Interviewer: The target is thioredoxin from Actinomycetaceae.

Target sequence: MATLEITTENLQDTIEKNDIVFLDFWADWCPPCRAFGPVFEAASREHPEMVFGKVDTESQPALAAAFKITSIPTLVAFRGGKQVFAQPGALNAQGLGRVIAEVAQ

Starting binder: NNEDDRLRRNIKIMILFAELAQRILEKGGFSEDEVRRILREGLEEYLAEQDYTDDQKEEARRNFEEAIEKFLEIRRR

Backbone model:
């Protein structure tokens, strides 16, 4: 099912208890974030075995700082509790699909 | 392996930062100097309990300093 809201309270459990986790760092005022959101949500429905979490940088400044987010959207991925990917910029469905396939290898 | 261990260690440091920074935001009223002190002291307390090498501790300190600067930039906005 759909994306999960990520906060300081659930980040650790999310990345420790799930094999593959993607995080979308976003904000409402960010037009590229609004374009990426539907792509990210569609991927979440295609991959119910993975977690797709959204980090609202306006409400979660501590997380944005901890991840040293310099621009949004930024996609971060975890595998086995380790950060294995980070890339700024909105992706289309094909680009996100390639990232998902690479992380899942 | 060593890279896996480093990445897992880095996540623990990032989570510690986020928890301390969230508490700072919840209490409010801290100057930038106080924020730096609280975050730095929190890291040193954590590191004192870990079996990390000096290089690993220094890496954690560098990571915290970068996150501190981002946190203060965000707060100024």
């Amino acid at each position: 099912m759909a994306t999960l809201e990520i906060t300081t309270e659930n980040l650790q459990d999310t990345i420790e208890k799930n094999d593959i986790v993607f995080l979308d760092f976003w904000a409402d005022w960010c037009p590229p974030c609004r374009a990426f959101g539907p792509v990210f949500e569609a991927a979440s429905r295609e991959h119910p075995e993975m977690v797709f979490g959204k980090v609202d940088t306006e409400s979660q400044p501590a997380l944005a700082a901890a991840f040293k987010i310099t621009s949004i959207p930024t996609l971060v991925a975890f595998r086995g509790g380790k950060q294995v990917f980070a890339q700024p910029g909105a992706l289309n469905a094909q680009g996100l699909g390639r990232v998902i396939a690479e992380v899942a290898q | 392996n060593n890279e896996d261990d480093r990445l897992r260690r880095n996540i623990k440091i990032m989570i510690l930062f986020a928890e301390l920074a969230q508490r700072i935001l919840e209490k409010g009223g801290f100057s930038e100097d106080e924020v730096r002190r609280i975050l730095r002291e929190g890291l040193e307390e954590y590191l004192a309990e870990q079996d990390y090498t000096d290089d690993q501790k220094e890496e954690a300190r560098r990571n915290f300093e970068e996150a501190i600067e981002k946190f203060l930039e965000i707060r100024r906005r």

Designer: Every structure and outcome here is computed, so each verdict rests on a predicted interface rather than a measurement.

Interviewer: What does I15E do in the binder's first helix?

Designer: It is predicted to destabilize the complex severely. Binder I15 rests against target Q12, whereas the glutamate variant has no reliable bound arrangement. Partly burying a charge in place of a hydrophobic side chain is probably costly.

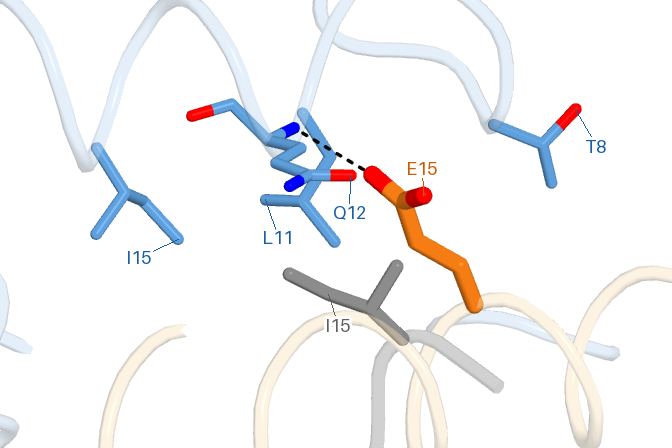
Binder mutation I15E, with the old side chain gray, the new one orange, and target T8, L11, Q12 and I15 blue. In every panel, a dashed line is a polar contact in that particular model; the text goes by what most predictions agree on, which may be fewer bonds.

Interviewer: And A67V, in the third helix?

Designer: It underperforms the starting design in silico. Alanine only grazes target A65, A66 and K68. Valine packs against them, and binder F71 reaches target A62, so the added contacts don't explain the loss. Valine's branching may suit the helix poorly.

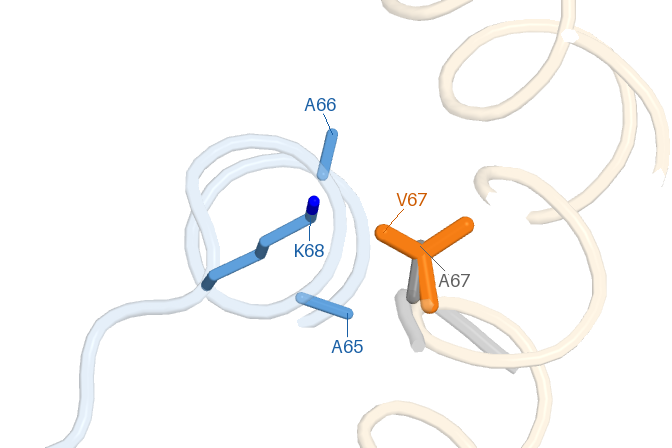
A67V beside target A65, A66 and K68.

Interviewer: What about A67H?

Designer: Predicted affinity falls. Histidine hydrogen-bonds to the backbone of target A66, but binder F17 loses target A65 and binder A21 loses target A62. The ring may nudge the first helix away.

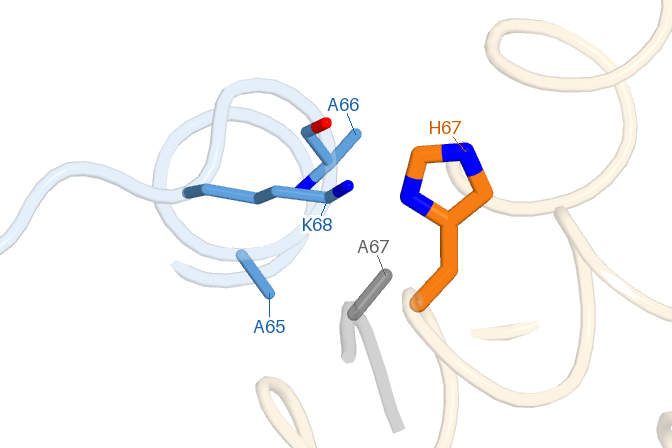
A67H with target A65, A66 and K68.

Interviewer: How does F71W fare, a turn further along?

Designer: It comes out far behind in the prediction. Phenylalanine lies against target A65, but with tryptophan the binder cannot be placed confidently. The larger ring probably doesn't fit.

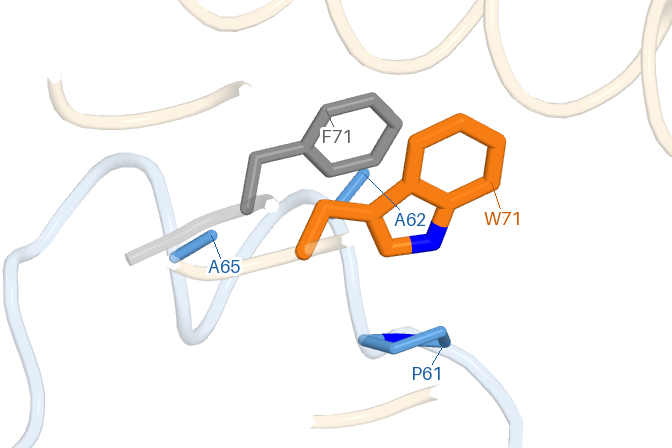
F71W near target P61, A62 and A65.

Interviewer: What happens with A18G in the first helix?

Designer: It is predicted to impair binding greatly. Alanine lightly touches target T8, A62, L63 and A66, and glycine leaves the docking uncertain. Removing the methyl group may both loosen the helix and leave a gap.

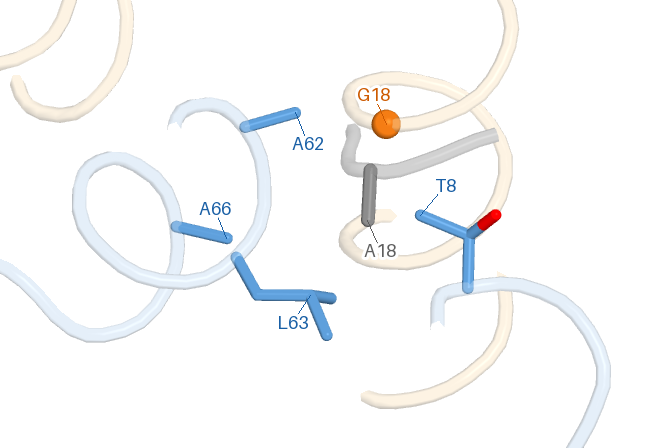
A18G facing target T8, A62, L63 and A66.

Interviewer: And K70T, in the third helix?

Designer: Predicted affinity rises, and this variant replaces the starting design as the incumbent. Threonine keeps lysine's contacts with target A65 and K68. The likely benefit is removing a positive charge beside that target lysine.

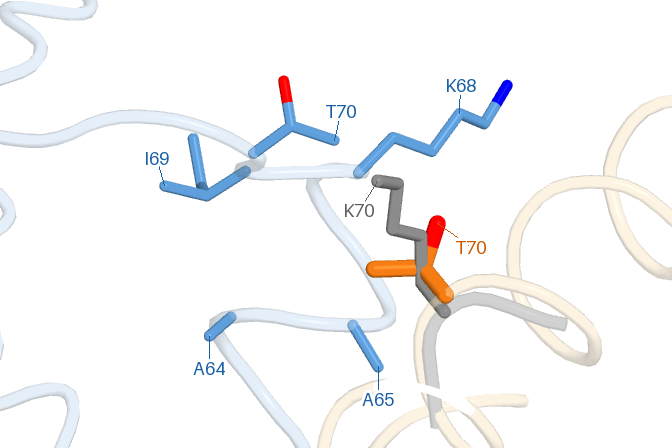
Binder mutation K70T among target A64, A65, K68, I69 and T70.

Interviewer: What does D55E add, earlier in that helix?

Designer: The prediction is essentially unchanged, so the incumbent stays. Neither acidic side chain makes lasting contact with the target.

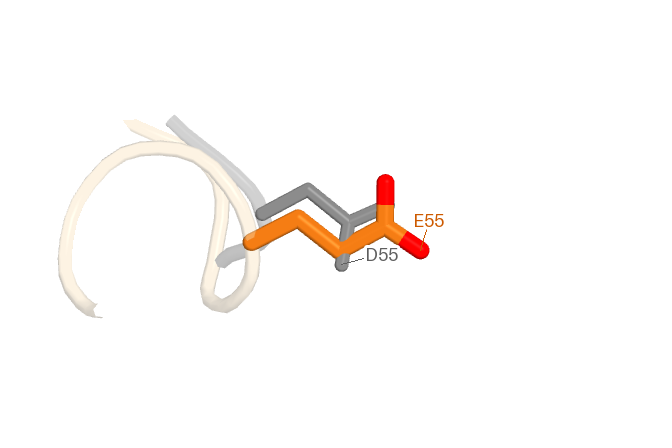
D55E, with no target residue near enough to show.

Interviewer: What does A18G do with K70T present?

Designer: It underperforms heavily in silico. Glycine still brushes target T8 and A62 but loses alanine's light contact with L63 and A66. Even a faintly touching methyl group seems to matter.

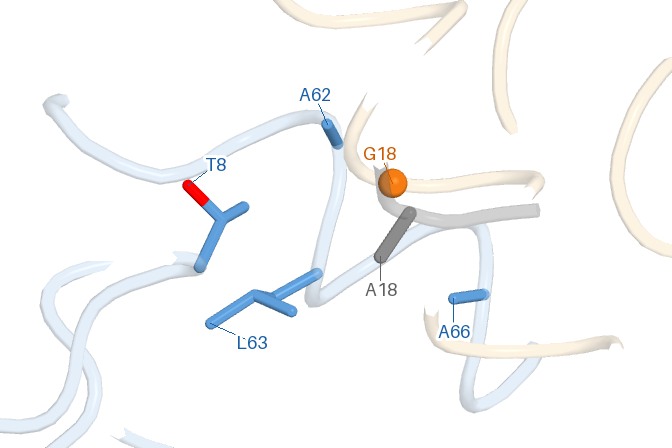
A18G with target T8, A62, L63 and A66.

Interviewer: How about A67S?

Designer: It is predicted to stabilize the complex and joins K70T in the incumbent. Where alanine merely grazes, serine hydrogen-bonds to target K68 and the backbone of target A65 and A66, although binder E66 loses its salt bridge to K68. A hydroxyl apparently reaches these polar groups without the bulk of valine or histidine.

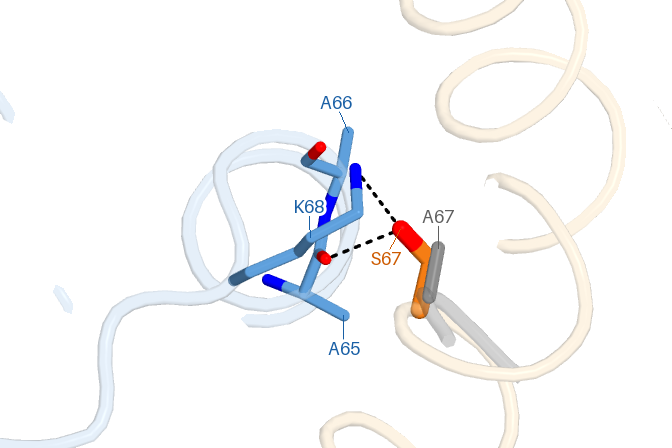
A67S next to target A65, A66 and K68.

Interviewer: And S67Y at that same position?

Designer: Predicted affinity falls steeply. Tyrosine leans on target A66 but gives up serine's hydrogen bonds. The first helix gains contacts with target L11, Q12 and A62, while binder D4 loses its salt bridge to target K82, suggesting that the ring shifts the whole binder.

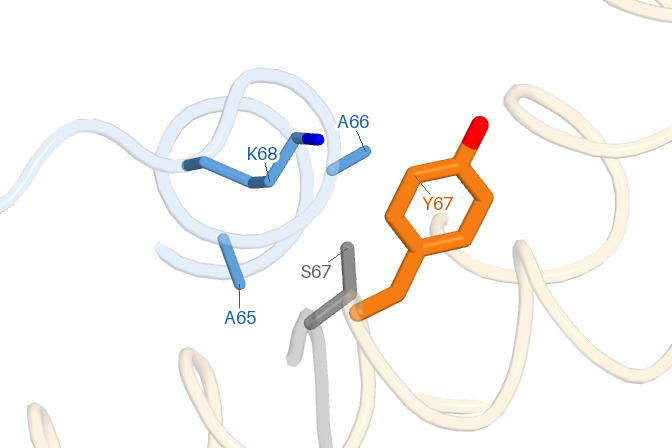
S67Y alongside target A65, A66 and K68.

Interviewer: What about E66W, next door?

Designer: It ties with the incumbent in silico and is not kept. Tryptophan lies against target K68 as glutamate does, and binder R8 gains a hydrogen bond to the backbone of target G80, without net benefit.

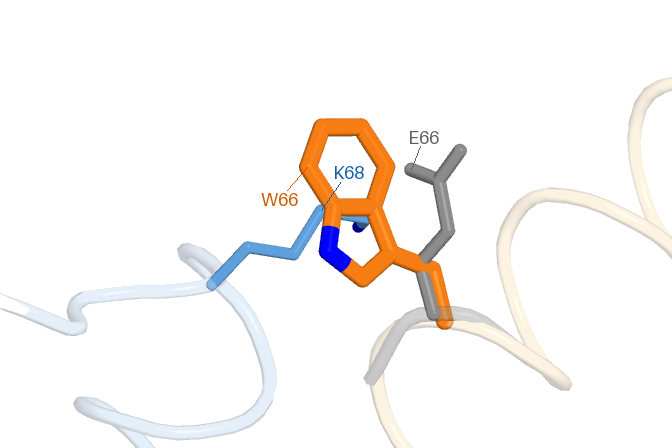
E66W beside target K68.

Interviewer: How does M14W do in the first helix?

Designer: It is predicted to destabilize the complex strongly. Tryptophan keeps methionine's contacts with target A66 and F67 and adds F78. Among other shifts, however, binder I11 loses target F78 and binder D4 stops packing against target K82. The bulky ring may disturb how the helix sits.

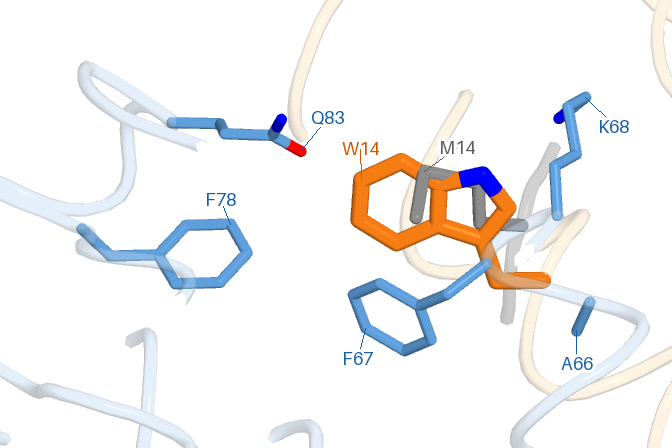
M14W amid target A66, F67, K68, F78 and Q83.

Interviewer: And F17W, one turn along?

Designer: This variant comes out far behind in the prediction. Phenylalanine covers target A65 and A66, while tryptophan yields no trustworthy complex. That alanine patch may leave too little clearance for a larger ring.

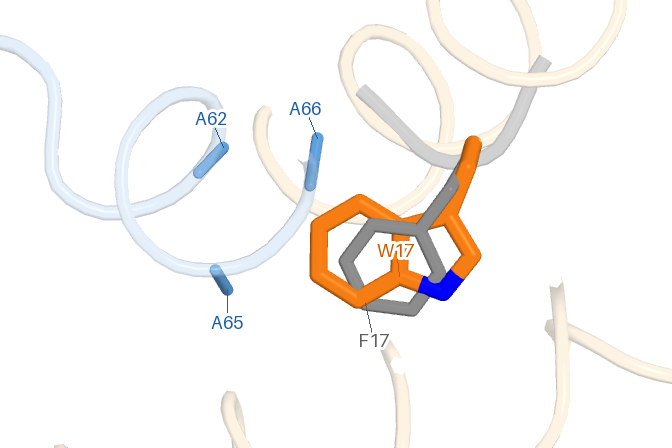
F17W near target A62, A65 and A66.

Interviewer: What does I11A do, earlier in that helix?

Designer: It outperforms the incumbent in silico and is carried forward with A67S and K70T. Isoleucine presses on target I15 and F78, whereas alanine just skims target F78 and G81. Binder Q22 now meets target T8, and binder S67 loses its hydrogen bond to target K68. Less bulk may let the helix settle better, though the contacts alone don't establish that.

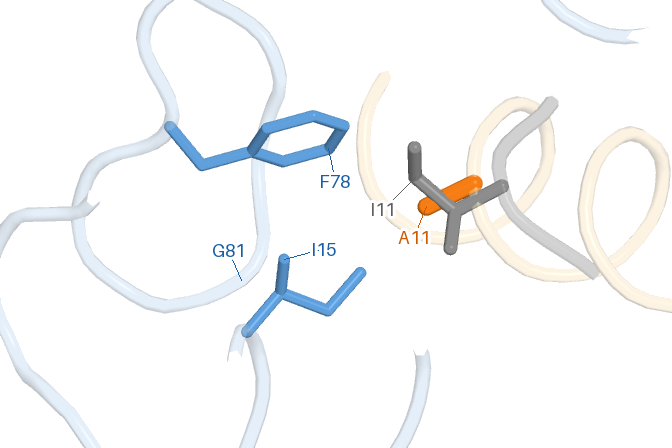
I11A opposite target I15, F78 and G81.

Interviewer: What about E19L, also in the first helix?

Designer: Predicted affinity holds about level, so glutamate stays. A glancing contact with target Q12 gives way to one with target T8, suggesting a peripheral position.

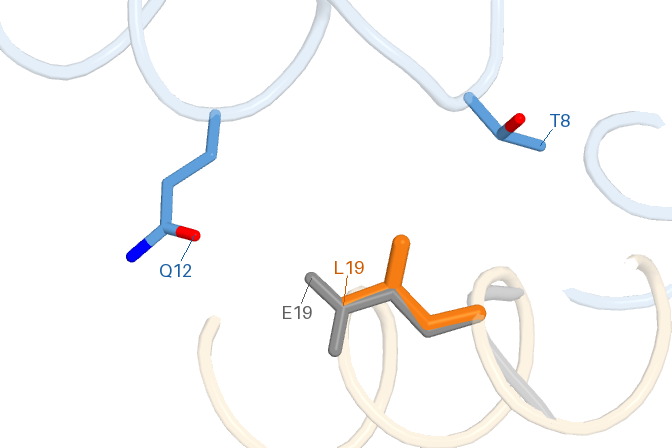
E19L with target T8 and Q12.

Interviewer: And the charge reversal E66K?

Designer: It makes no appreciable difference in the prediction and is not adopted. Either side chain rests against target K68, so charge seems unimportant at this binder position.

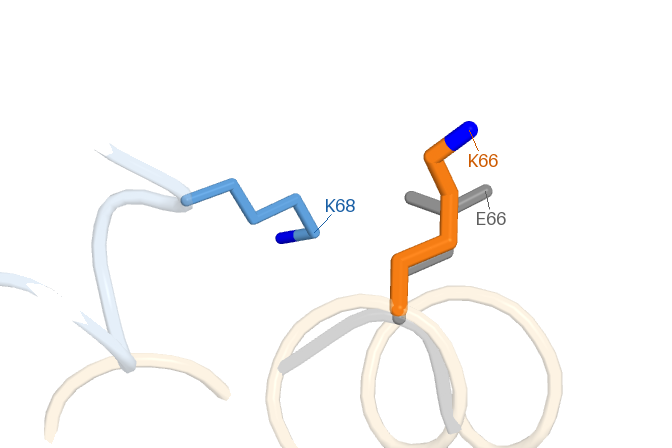
E66K next to target K68.

Interviewer: How does A18N fare?

Designer: It is predicted to impair binding. Asparagine replaces alanine's light touches with a hydrogen bond to target T8 and packing against target T8 and L63. Fitting a larger polar group here may cost more than those contacts return.

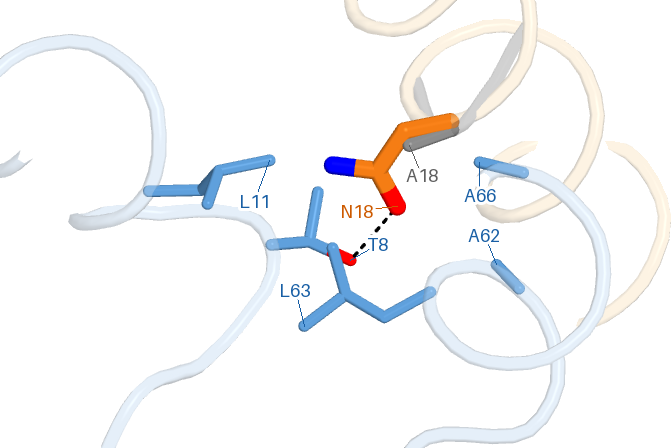
A18N among target T8, L11, A62, L63 and A66.

Interviewer: And A18S?

Designer: It draws level in silico, and alanine remains. Serine keeps the same light contacts with target T8, A62, L63 and A66. Taken with glycine and asparagine, this suggests the position needs a side chain, but a small one.

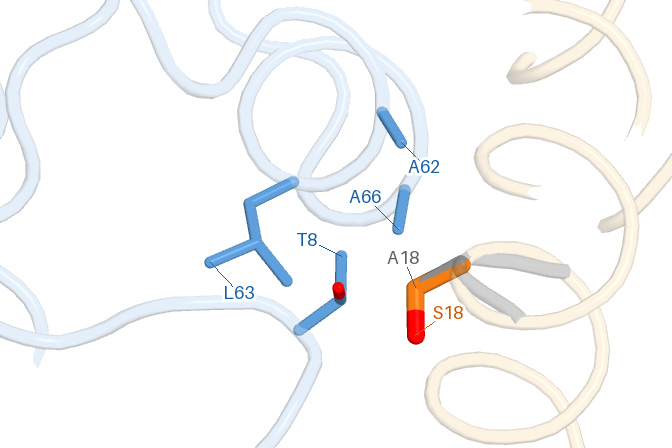
A18S facing target T8, A62, L63 and A66.

Interviewer: What happens with M14K?

Designer: Predicted binding is about the same, and the incumbent stands. Lysine lies along target A66 and F67 as methionine does, while binder E66 regains its salt bridge to target K68. Lysine's slender, flexible chain can probably mimic methionine in a way tryptophan cannot.

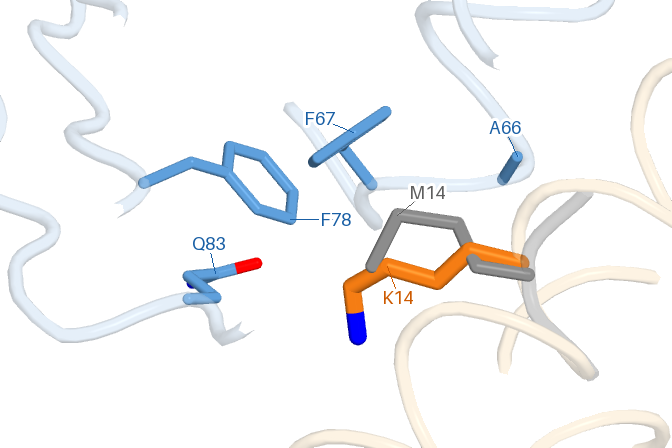
M14K near target A66, F67, F78 and Q83.

Interviewer: Which design is best overall?

Designer: The one carrying I11A+A67S+K70T, which comes out far ahead of the start in the prediction and has a confidently modelled interface.

Final binder: NNEDDRLRRNAKIMILFAELAQRILEKGGFSEDEVRRILREGLEEYLAEQDYTDDQKEEARRNFEESIETFLEIRRR

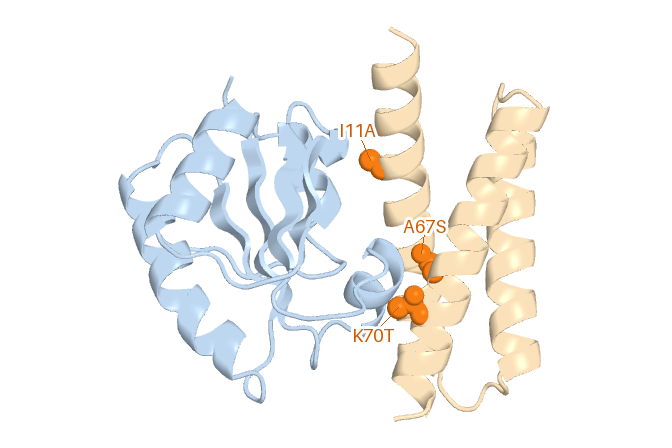
The final complex, with the target pale blue, the binder pale orange and the side chains changed by I11A+A67S+K70T as orange spheres.

Interviewer: So what does this target want from a binder?

Designer: The predictions favor close hydrophobic cover of the target's alanine-rich helix, P61 to F67, by binder M14, F17, A21, L25, F71 and I74. Binder D4, L7 and R8 engage target K82, with D4 forming a salt bridge and R8 also bonding to the backbone of target G80. Binder I15 and Q22 meet target Q12 and T8, respectively.

On the binder, they favor phenylalanine at 17 and 71, isoleucine at 15, a slender chain at 14, alanine at 11, and alanine or serine at 18. Serine at 67 supplies hydrogen bonds to the target backbone, and neutral threonine is preferred to lysine at 70. Positions 19, 55 and 66 tolerate the mutations tried.

They argue against tryptophan at 14, 17 or 71, glutamate at 15, glycine or asparagine at 18, and valine, histidine or tyrosine at 67. On this surface, extra contacts bought with bulk tend to lower predicted affinity.